Binder variants against a bacterial mismatch-specific DNA glycosylase

A loop proline, its ring resting against the binder's fourth helix, is the landmark of this site on the bacterial G:T/U mismatch-specific uracil/thymine DNA-glycosylase. Beside it, target loops rich in charged residues face the second helix of the 89-residue minibinder.

Target sequence: MSDTETHPLPPFAPQNARLLMLGSFPPPRERWKMDFYYPNIQNDMWRIFGLVFFNDREHFVSADGKGFREAAIRDFLGDKGIAISDTAHRIRRLQGNAADKSLQILEPLELAALLARLPRCHAILTTGELATRTLLTLLPPDTIAPAIGKPGRAVLGQRTLQLYRLPSSSRAYPLALAKKAESYRACFAAIGLIP

Starting binder: MTLVEKAFEELKATDDPDIKRDIVGKYIRIAKYEAEDRKDSKKLDKLHKKTLRQLLQMMIEAAASGNKQRLAMLEVVIDDKIDAGDYGQ

Predicted structure:
Amino acid sequence: MSDTETHPLPPFAPQNARLLMLGSFPPPRERWKMDFYYPNIQNDMWRIFGLVFFNDREHFVSADGKGFREAAIRDFLGDKGIAISDTAHRIRRLQGNAADKSLQILEPLELAALLARLPRCHAILTTGELATRTLLTLLPPDTIAPAIGKPGRAVLGQRTLQLYRLPSSSRAYPLALAKKAESYRACFAAIGLIP
Amino acid sequence: MTLVEKAFEELKATDDPDIKRDIVGKYIRIAKYEAEDRKDSKKLDKLHKKTLRQLLQMMIEAAASGNKQRLAMLEVVIDDKIDAGDYGQ
Repeated sequence: MSDTETHPLPPFAPQNARLLMLGSFPPPRERWKMDFYYPNIQNDMWRIFGLVFFNDREHFVSADGKGFREAAIRDFLGDKGIAISDTAHRIRRLQGNAADKSLQILEPLELAALLARLPRCHAILTTGELATRTLLTLLPPDTIAPAIGKPGRAVLGQRTLQLYRLPSSSRAYPLALAKKAESYRACFAAIGLIP
Repeated sequence: MTLVEKAFEELKATDDPDIKRDIVGKYIRIAKYEAEDRKDSKKLDKLHKKTLRQLLQMMIEAAASGNKQRLAMLEVVIDDKIDAGDYGQ
């Protein structure tokens, strides 16, 4: 039991959110450079956001390059209408194989409850394969996994959702930042968060 | 624009020498980060030249040896080939 972890962050759920972003689970606490999602300084997420929204990959990175501008990130997500959580609520870390196989999901996100807090949200994006597979277990069983860059569709209760599968923002996923940013930019444009 | 050109545009936009030093530090960090990306991109380019059959064999070998970085690269290339319909042409 000491080898299980409960998700240490609440969902970031601004009421105006039009998009819910889902990863799988944060890295171990010792790798964190802020108390928020994607907290590892080596993770590409906030550099993707900087590049896509500000044409400056370092926009959300601190001046010394060793941390992130957490307050600026939170403010931007709220202003833009982007919610963030992860598909796993409780996990066990496994040893051995590829990074996706290093996590056993014991308890997934309460997706319906989270979406009830987001009445304007009709799009979900997932970052990486584990997050995508886990999301699909929370949707109707006939839901088809979208290909990277190609939107999918699901119905959950009375809500029709557009689904986007995007490259993992982790540097363990070996796609260059600019290529990751192309996929995220296309998704954000399709949702109407950028022109 | 090149990385050097972007850096000079930012340097010209301020007269504050402390801000100029922060800009230089920023672009040194970017250059190091992009060098890492270029190394990965070269490896991916080599893998893109292989057929899907060759890549699947390499994936089995990488899984048996526990080579996580190699598996991740193969997954990226295999996804691209499937999306493009490129099975060996």

At the start, binder Ala72, Met73 and Val76 surround that proline, target Pro174. Binder Lys26, Arg29 and Ile30 lie along the target stretch from Arg57 to Gly65, while binder Tyr33, Glu36 and Asp37 meet target Arg171. All structures and outcomes here are computed, and none is confirmed by experiment. Each mutant is made from, and compared with, the working design, the best one so far.

Arg29Lys is predicted to impair binding severely. Binder Arg29 rests against target Gly65, and with lysine the binder cannot be placed reliably. Since the charge is preserved, arginine's reach or flat guanidinium group may be what matters.

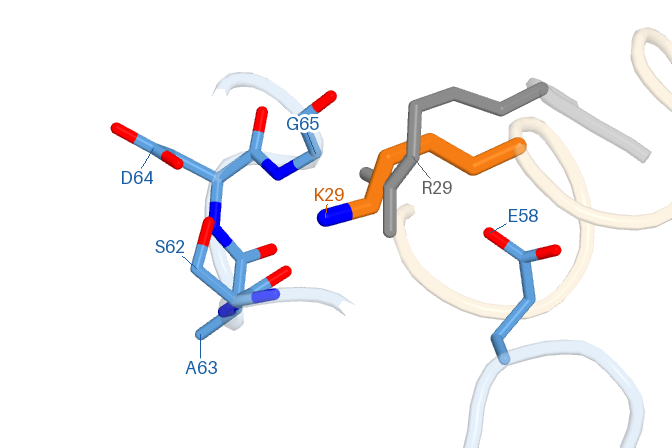
Arg29Lys is overlaid on the earlier pose near target Glu58 and Gly65, with the old side chain gray, the new one orange and target residues blue. Each close-up shows one of several predicted models, with close polar atoms joined by dashes; a bond that most other predictions lack is treated as absent in the text.

Ile30Lys is predicted to be harmless but no help, and is not kept. Packing against target Arg57 and Glu58 gives way to a salt bridge with Glu58. The binder shifts and its Glu36 loses a salt bridge to target Arg171, so gains and losses may cancel.

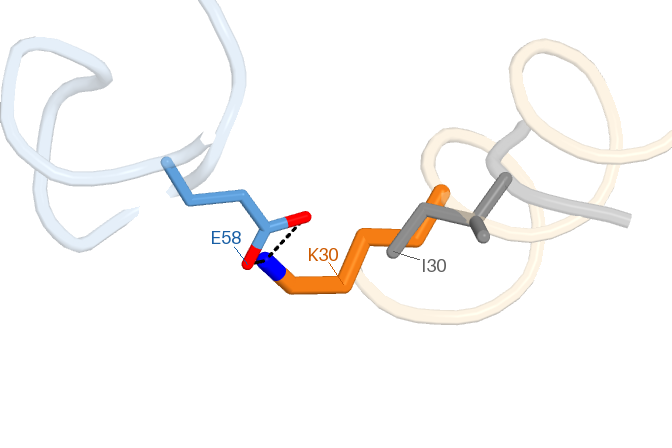
Ile30Lys is shown in the new pose beside target Glu58.

With Tyr33Leu + Ser41Asp, the modelled interaction gets much weaker, and the pose is uncertain. Leucine cannot replace the tyrosine's hydrogen bonds to target Asp44 and Arg171, and aspartate puts a charge where serine grazes target Ala176. Either edit could be responsible.

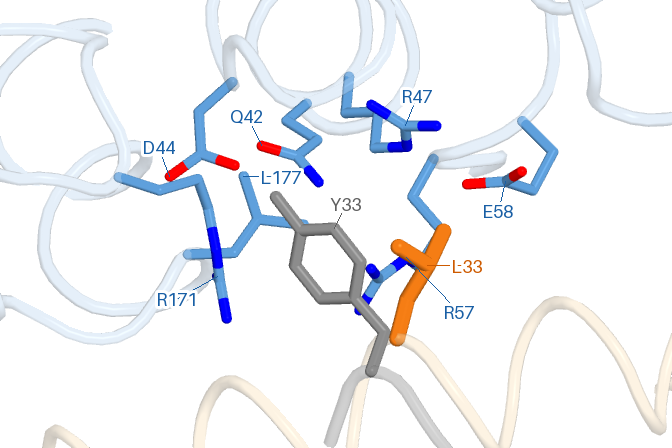
Tyr33Leu is overlaid on the earlier pose among target Asp44, Arg57 and Arg171.

Ile30Val + Glu36Pro is predicted to be very harmful, leaving no dependable pose. Valine shortens the side chain lying against target Arg57 and Glu58. Proline removes the acid paired with target Arg171 and, lacking an amide hydrogen, probably disturbs the binder's second helix.

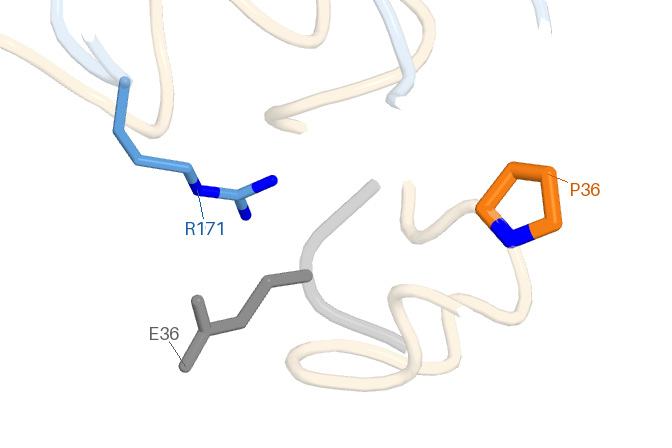
Glu36Pro is overlaid on the earlier pose beside target Arg171.

Ile19Glu + Tyr33His + His48Arg leaves predicted binding about the same and is set aside. Histidine keeps the tyrosine's hydrogen bond and packing with target Arg171 and touches target Leu177, suggesting that a smaller polar ring suffices. Binder positions 19 and 48 make no lasting contact before or after.

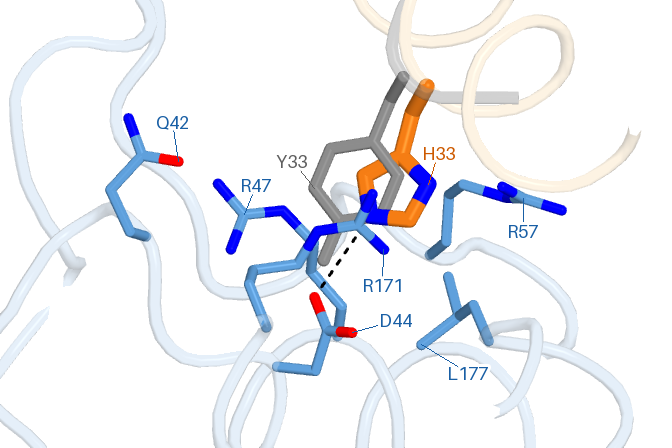
Tyr33His is shown with target Asp44, Arg171 and Leu177.

Asp22Leu is predicted to improve binding, and this mutant becomes the working design. The aspartate only brushes target Ala63, whereas leucine settles against both Ala63 and Asp64. The gain plausibly comes from added packing and the removal of a negative charge beside an acidic loop.

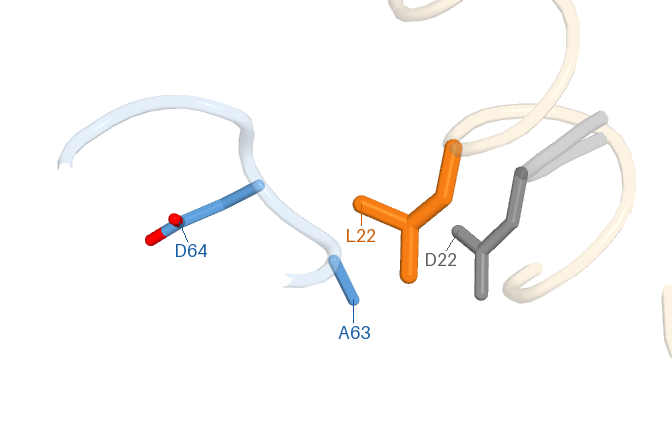
Asp22Leu is shown beside target Ala63 and Asp64.

The Leu22Phe + Asp83Ser mutant is predicted to bind far more weakly, and its placement is doubtful. Phenylalanine may be too bulky where leucine fits against target Ala63 and Asp64. Binder Asp83 scarcely reaches target Ile148, but its replacement could also contribute.

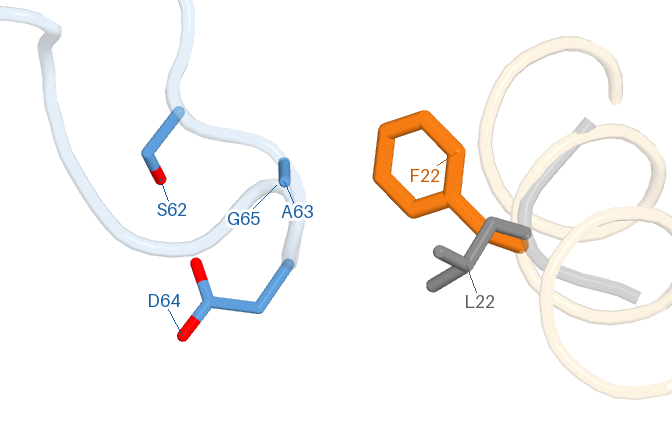
Leu22Phe is shown against target Ser62 through Gly65.

Asp40Leu + Asp79Ala is predicted to be helpful, and both edits are carried forward. Binder Asp40 merely skims target Pro174, while leucine covers Pro174 and Leu175, a natural match for that nonpolar patch. Alanine gives up a contact with target Arg165 that is by now faint. The new packing is the likelier cause, though neither edit is tried alone.

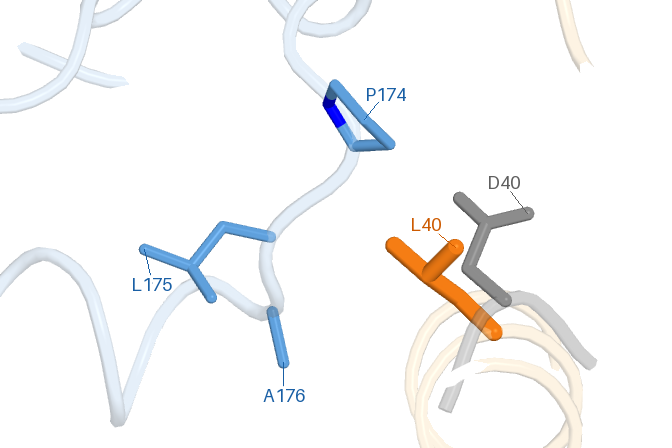
Asp40Leu is shown with target Pro174, Leu175 and Ala176.

With Arg29Glu + Glu75Val, the modelled interaction gets weaker. Binder Arg29 lightly touches a target loop bearing Glu58 and Asp64, whereas glutamate lies against target Gly65 and Lys66, perhaps repelled by those acids. Valine forfeits a salt bridge to target Lys101, and binder Glu36 loses its own to target Arg171.

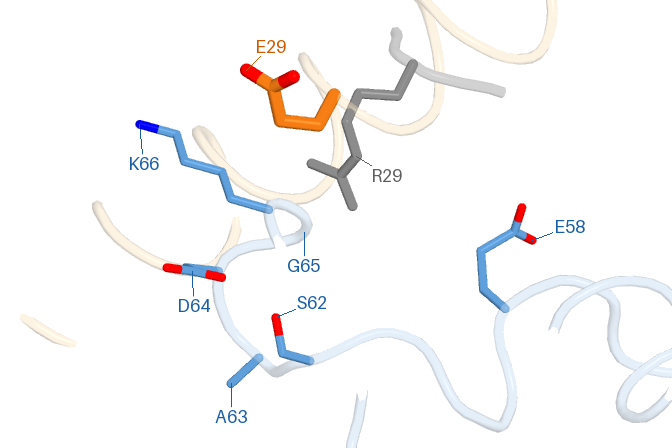
Arg29Glu is shown near target Glu58, Gly65 and Lys66.

Leu22Tyr + Asp37Val + Leu44Asp is predicted to impair binding greatly, and no reliable pose emerges. Valine cannot reproduce the aspartate's salt bridge to target Arg171 or its hydrogen bond to the backbone of target Leu177. The other edits add bulk beside target Ala63 and charge against target Leu175, so all three are suspect.

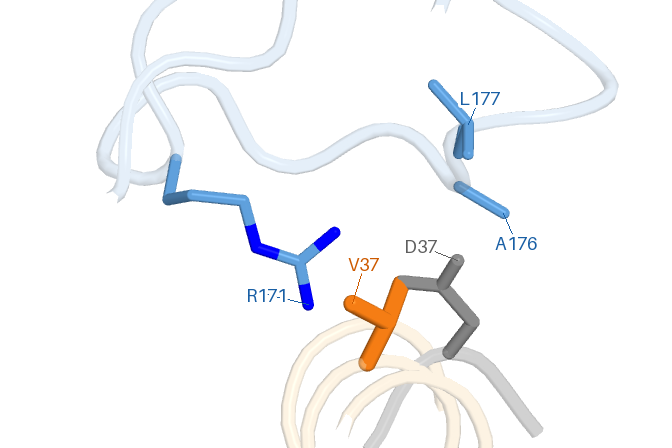
Asp37Val is overlaid on the earlier pose near target Arg171, Ala176 and Leu177.

Glu75Tyr makes little difference to predicted binding and is not retained. Tyrosine loses the salt bridge to target Lys101 and just grazes target Glu129. Binder Asp37 also loses its bridge to target Arg171, but new ones from binder Arg29 and Glu34 to target Glu58 and Arg57, respectively, may compensate.

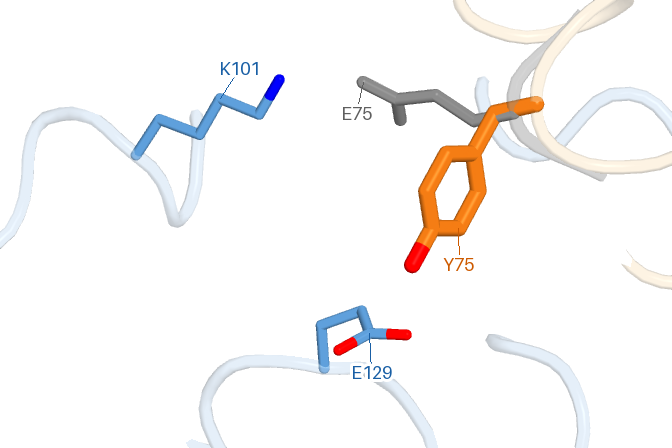
Glu75Tyr is shown with target Lys101 and Glu129.

Asp37Gln + Val76Ile is predicted to be very harmful, with the binder's position left unresolved. Glutamine is longer than aspartate and lacks the charge that pairs with target Arg171. Isoleucine adds bulk against target Tyr173 and Pro174, so crowding is another possible cause.

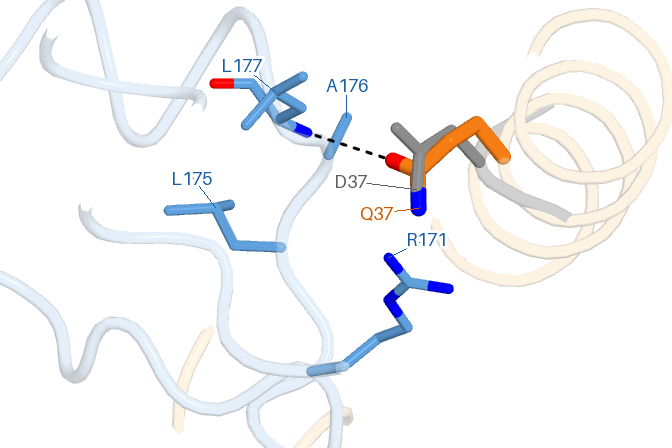
Asp37Gln is shown near target Arg171, Ala176 and Leu177.

The Tyr33Trp + Asp37Gln + Val76Met mutant is predicted to bind much more weakly and has no trustworthy pose. The acid at binder position 37 is again missing. Larger side chains also replace the tyrosine, now hydrogen-bonded to target Gln42, and the valine against target Pro174, so the causes cannot be separated.

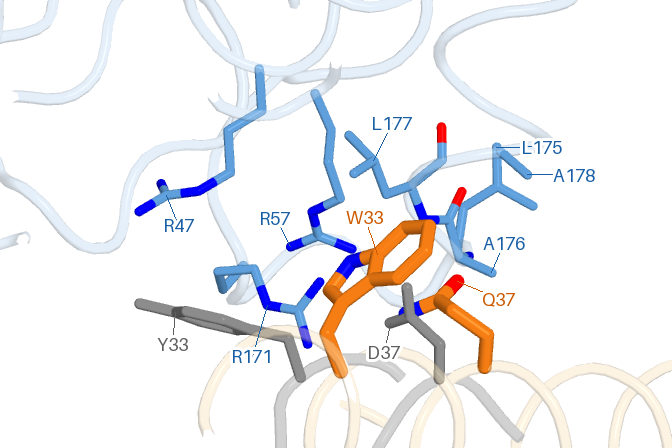
Tyr33Trp + Asp37Gln is overlaid on the earlier pose near target Arg57, Arg171 and Leu177.

Arg29Glu alone makes the modelled interaction far weaker. Of the arginine's light contacts, only that with target Gly65 remains, and binder Leu22, Lys26 and Ile30 lose packing on target Ala63, Glu58 and Arg57, respectively. An acid seems to unsettle the helix on this acidic loop. The contacts do not explain why the loss is milder alongside Glu75Val.

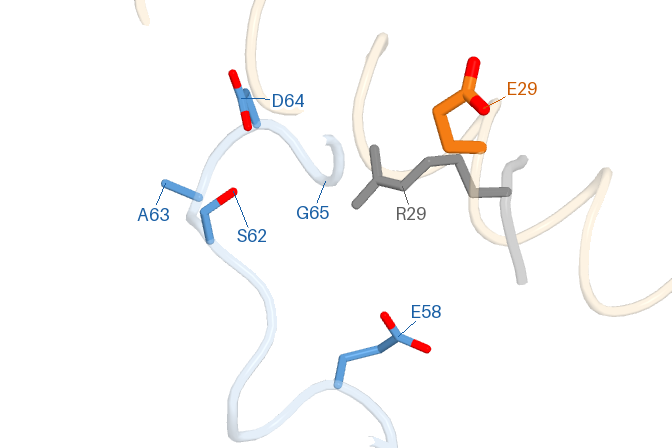
Arg29Glu is shown with target Glu58 and Ser62 through Gly65.

Tyr33Ser + His48Arg + Asp80Glu is predicted to improve binding, and all three edits enter the working design. Serine trades the tyrosine's contacts with target Gln42, Arg57 and Arg171 for a hydrogen bond to Arg57. Binder Glu36 and Asp37 lose their salt bridges to target Arg171, but Asp37 now pairs with target Arg57, and binder Arg29 with target Glu58. Binder Arg48 only brushes target Leu175, and position 80 still makes no steady contact. The small serine may permit this rearrangement, although no mutant isolates it.

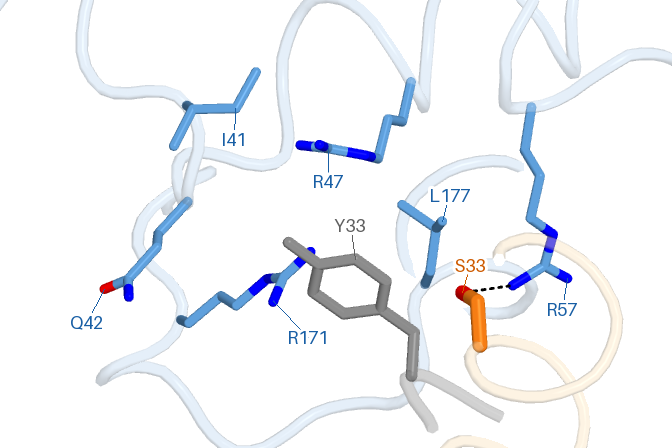
Tyr33Ser is shown among target Gln42, Arg57 and Arg171.

Leu22Tyr + Arg29Lys + Glu34Arg is predicted to impair binding sharply. Tyrosine keeps contact with target Ala63 but not Asp64, and lysine loses the salt bridge to target Glu58. Binder position 34 no longer grazes target Arg57, and binder Asp37 loses its bridge to that arginine, suggesting that the charge network has loosened.

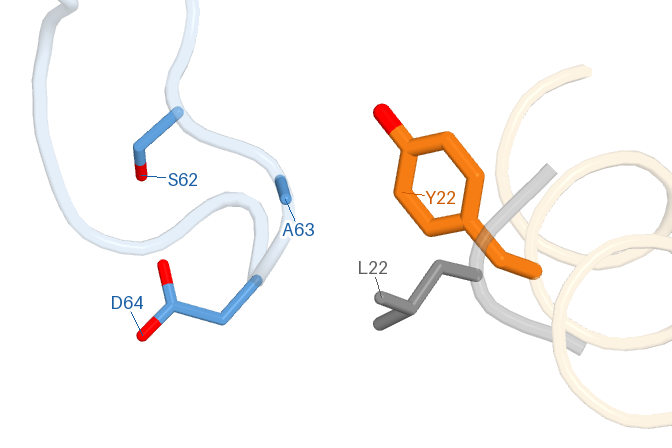
Leu22Tyr is shown beside target Ser62, Ala63 and Asp64.

Arg29Lys + Leu40Lys is predicted to be harmful. Binder Lys29 again fails to pair with target Glu58. Binder Lys40 hydrogen-bonds to the backbone of target Arg171 and Tyr173, but gives up the packing on target Leu175 and brings a positive charge close to Arg171, which may offset those bonds.

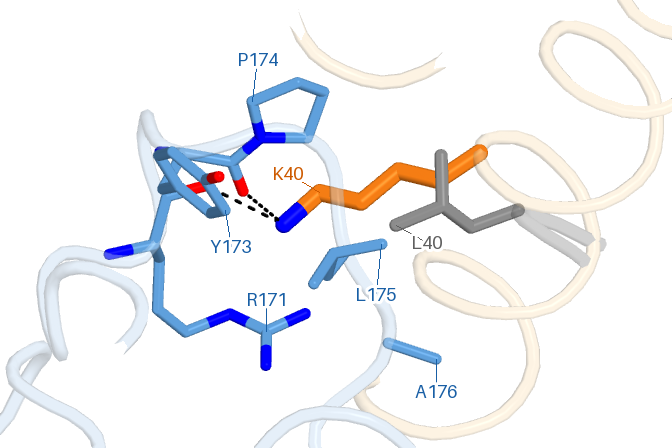
Leu40Lys is shown with target Arg171, Tyr173, Pro174 and Leu175.

With Asp37Met, the binder is predicted to bind far more weakly and cannot be positioned with confidence. The aspartate pairs with target Arg57 and accepts hydrogen bonds from the backbone of target Leu177 and Ala178. Methionine has no carboxylate for either role, which probably explains the loss.

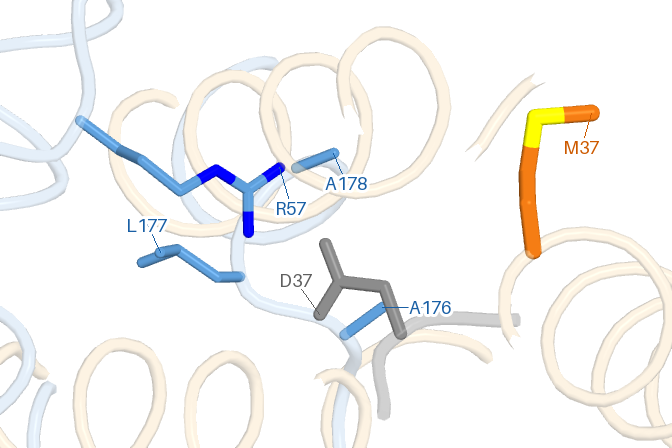
Asp37Met is overlaid on the earlier pose near target Arg57, Leu177 and Ala178.

The best design overall carries Asp22Leu + Tyr33Ser + Asp40Leu + His48Arg + Asp79Ala + Asp80Glu. It is predicted to bind far more tightly than the start, with a confidently modelled interface.

Final binder: MTLVEKAFEELKATDDPDIKRLIVGKYIRIAKSEAEDRKLSKKLDKLRKKTLRQLLQMMIEAAASGNKQRLAMLEVVIAEKIDAGDYGQ

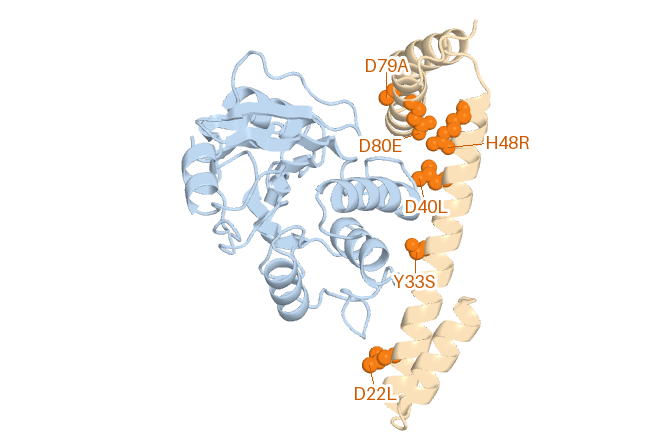
The final complex is shown with the target pale blue, the binder pale orange and side chains that differ from the start as orange spheres.

For this target, the predictions favor a helix with two charged anchors: Arg29 facing the acidic loop around target Glu58, and Asp37 joining a target arginine to the backbone at target Leu177 and Ala178. Between them, binder Ile30 lies against target Arg57 and Glu58, and position 33 accommodates a hydrogen-bonding side chain, serine in the best design. On the flanks they favor moderate-sized nonpolar residues: binder Leu22 on target Ala63 and Asp64, binder Leu40 and Leu44 on target Leu175, and binder Ala72, Met73 and Val76 around target Pro174.

They most clearly disfavor lysine or glutamate at binder position 29 and loss of the aspartate at 37. On the weaker evidence of combined edits, they also argue against aromatic rings at 22, charges at 40 or 44, and proline within the second helix.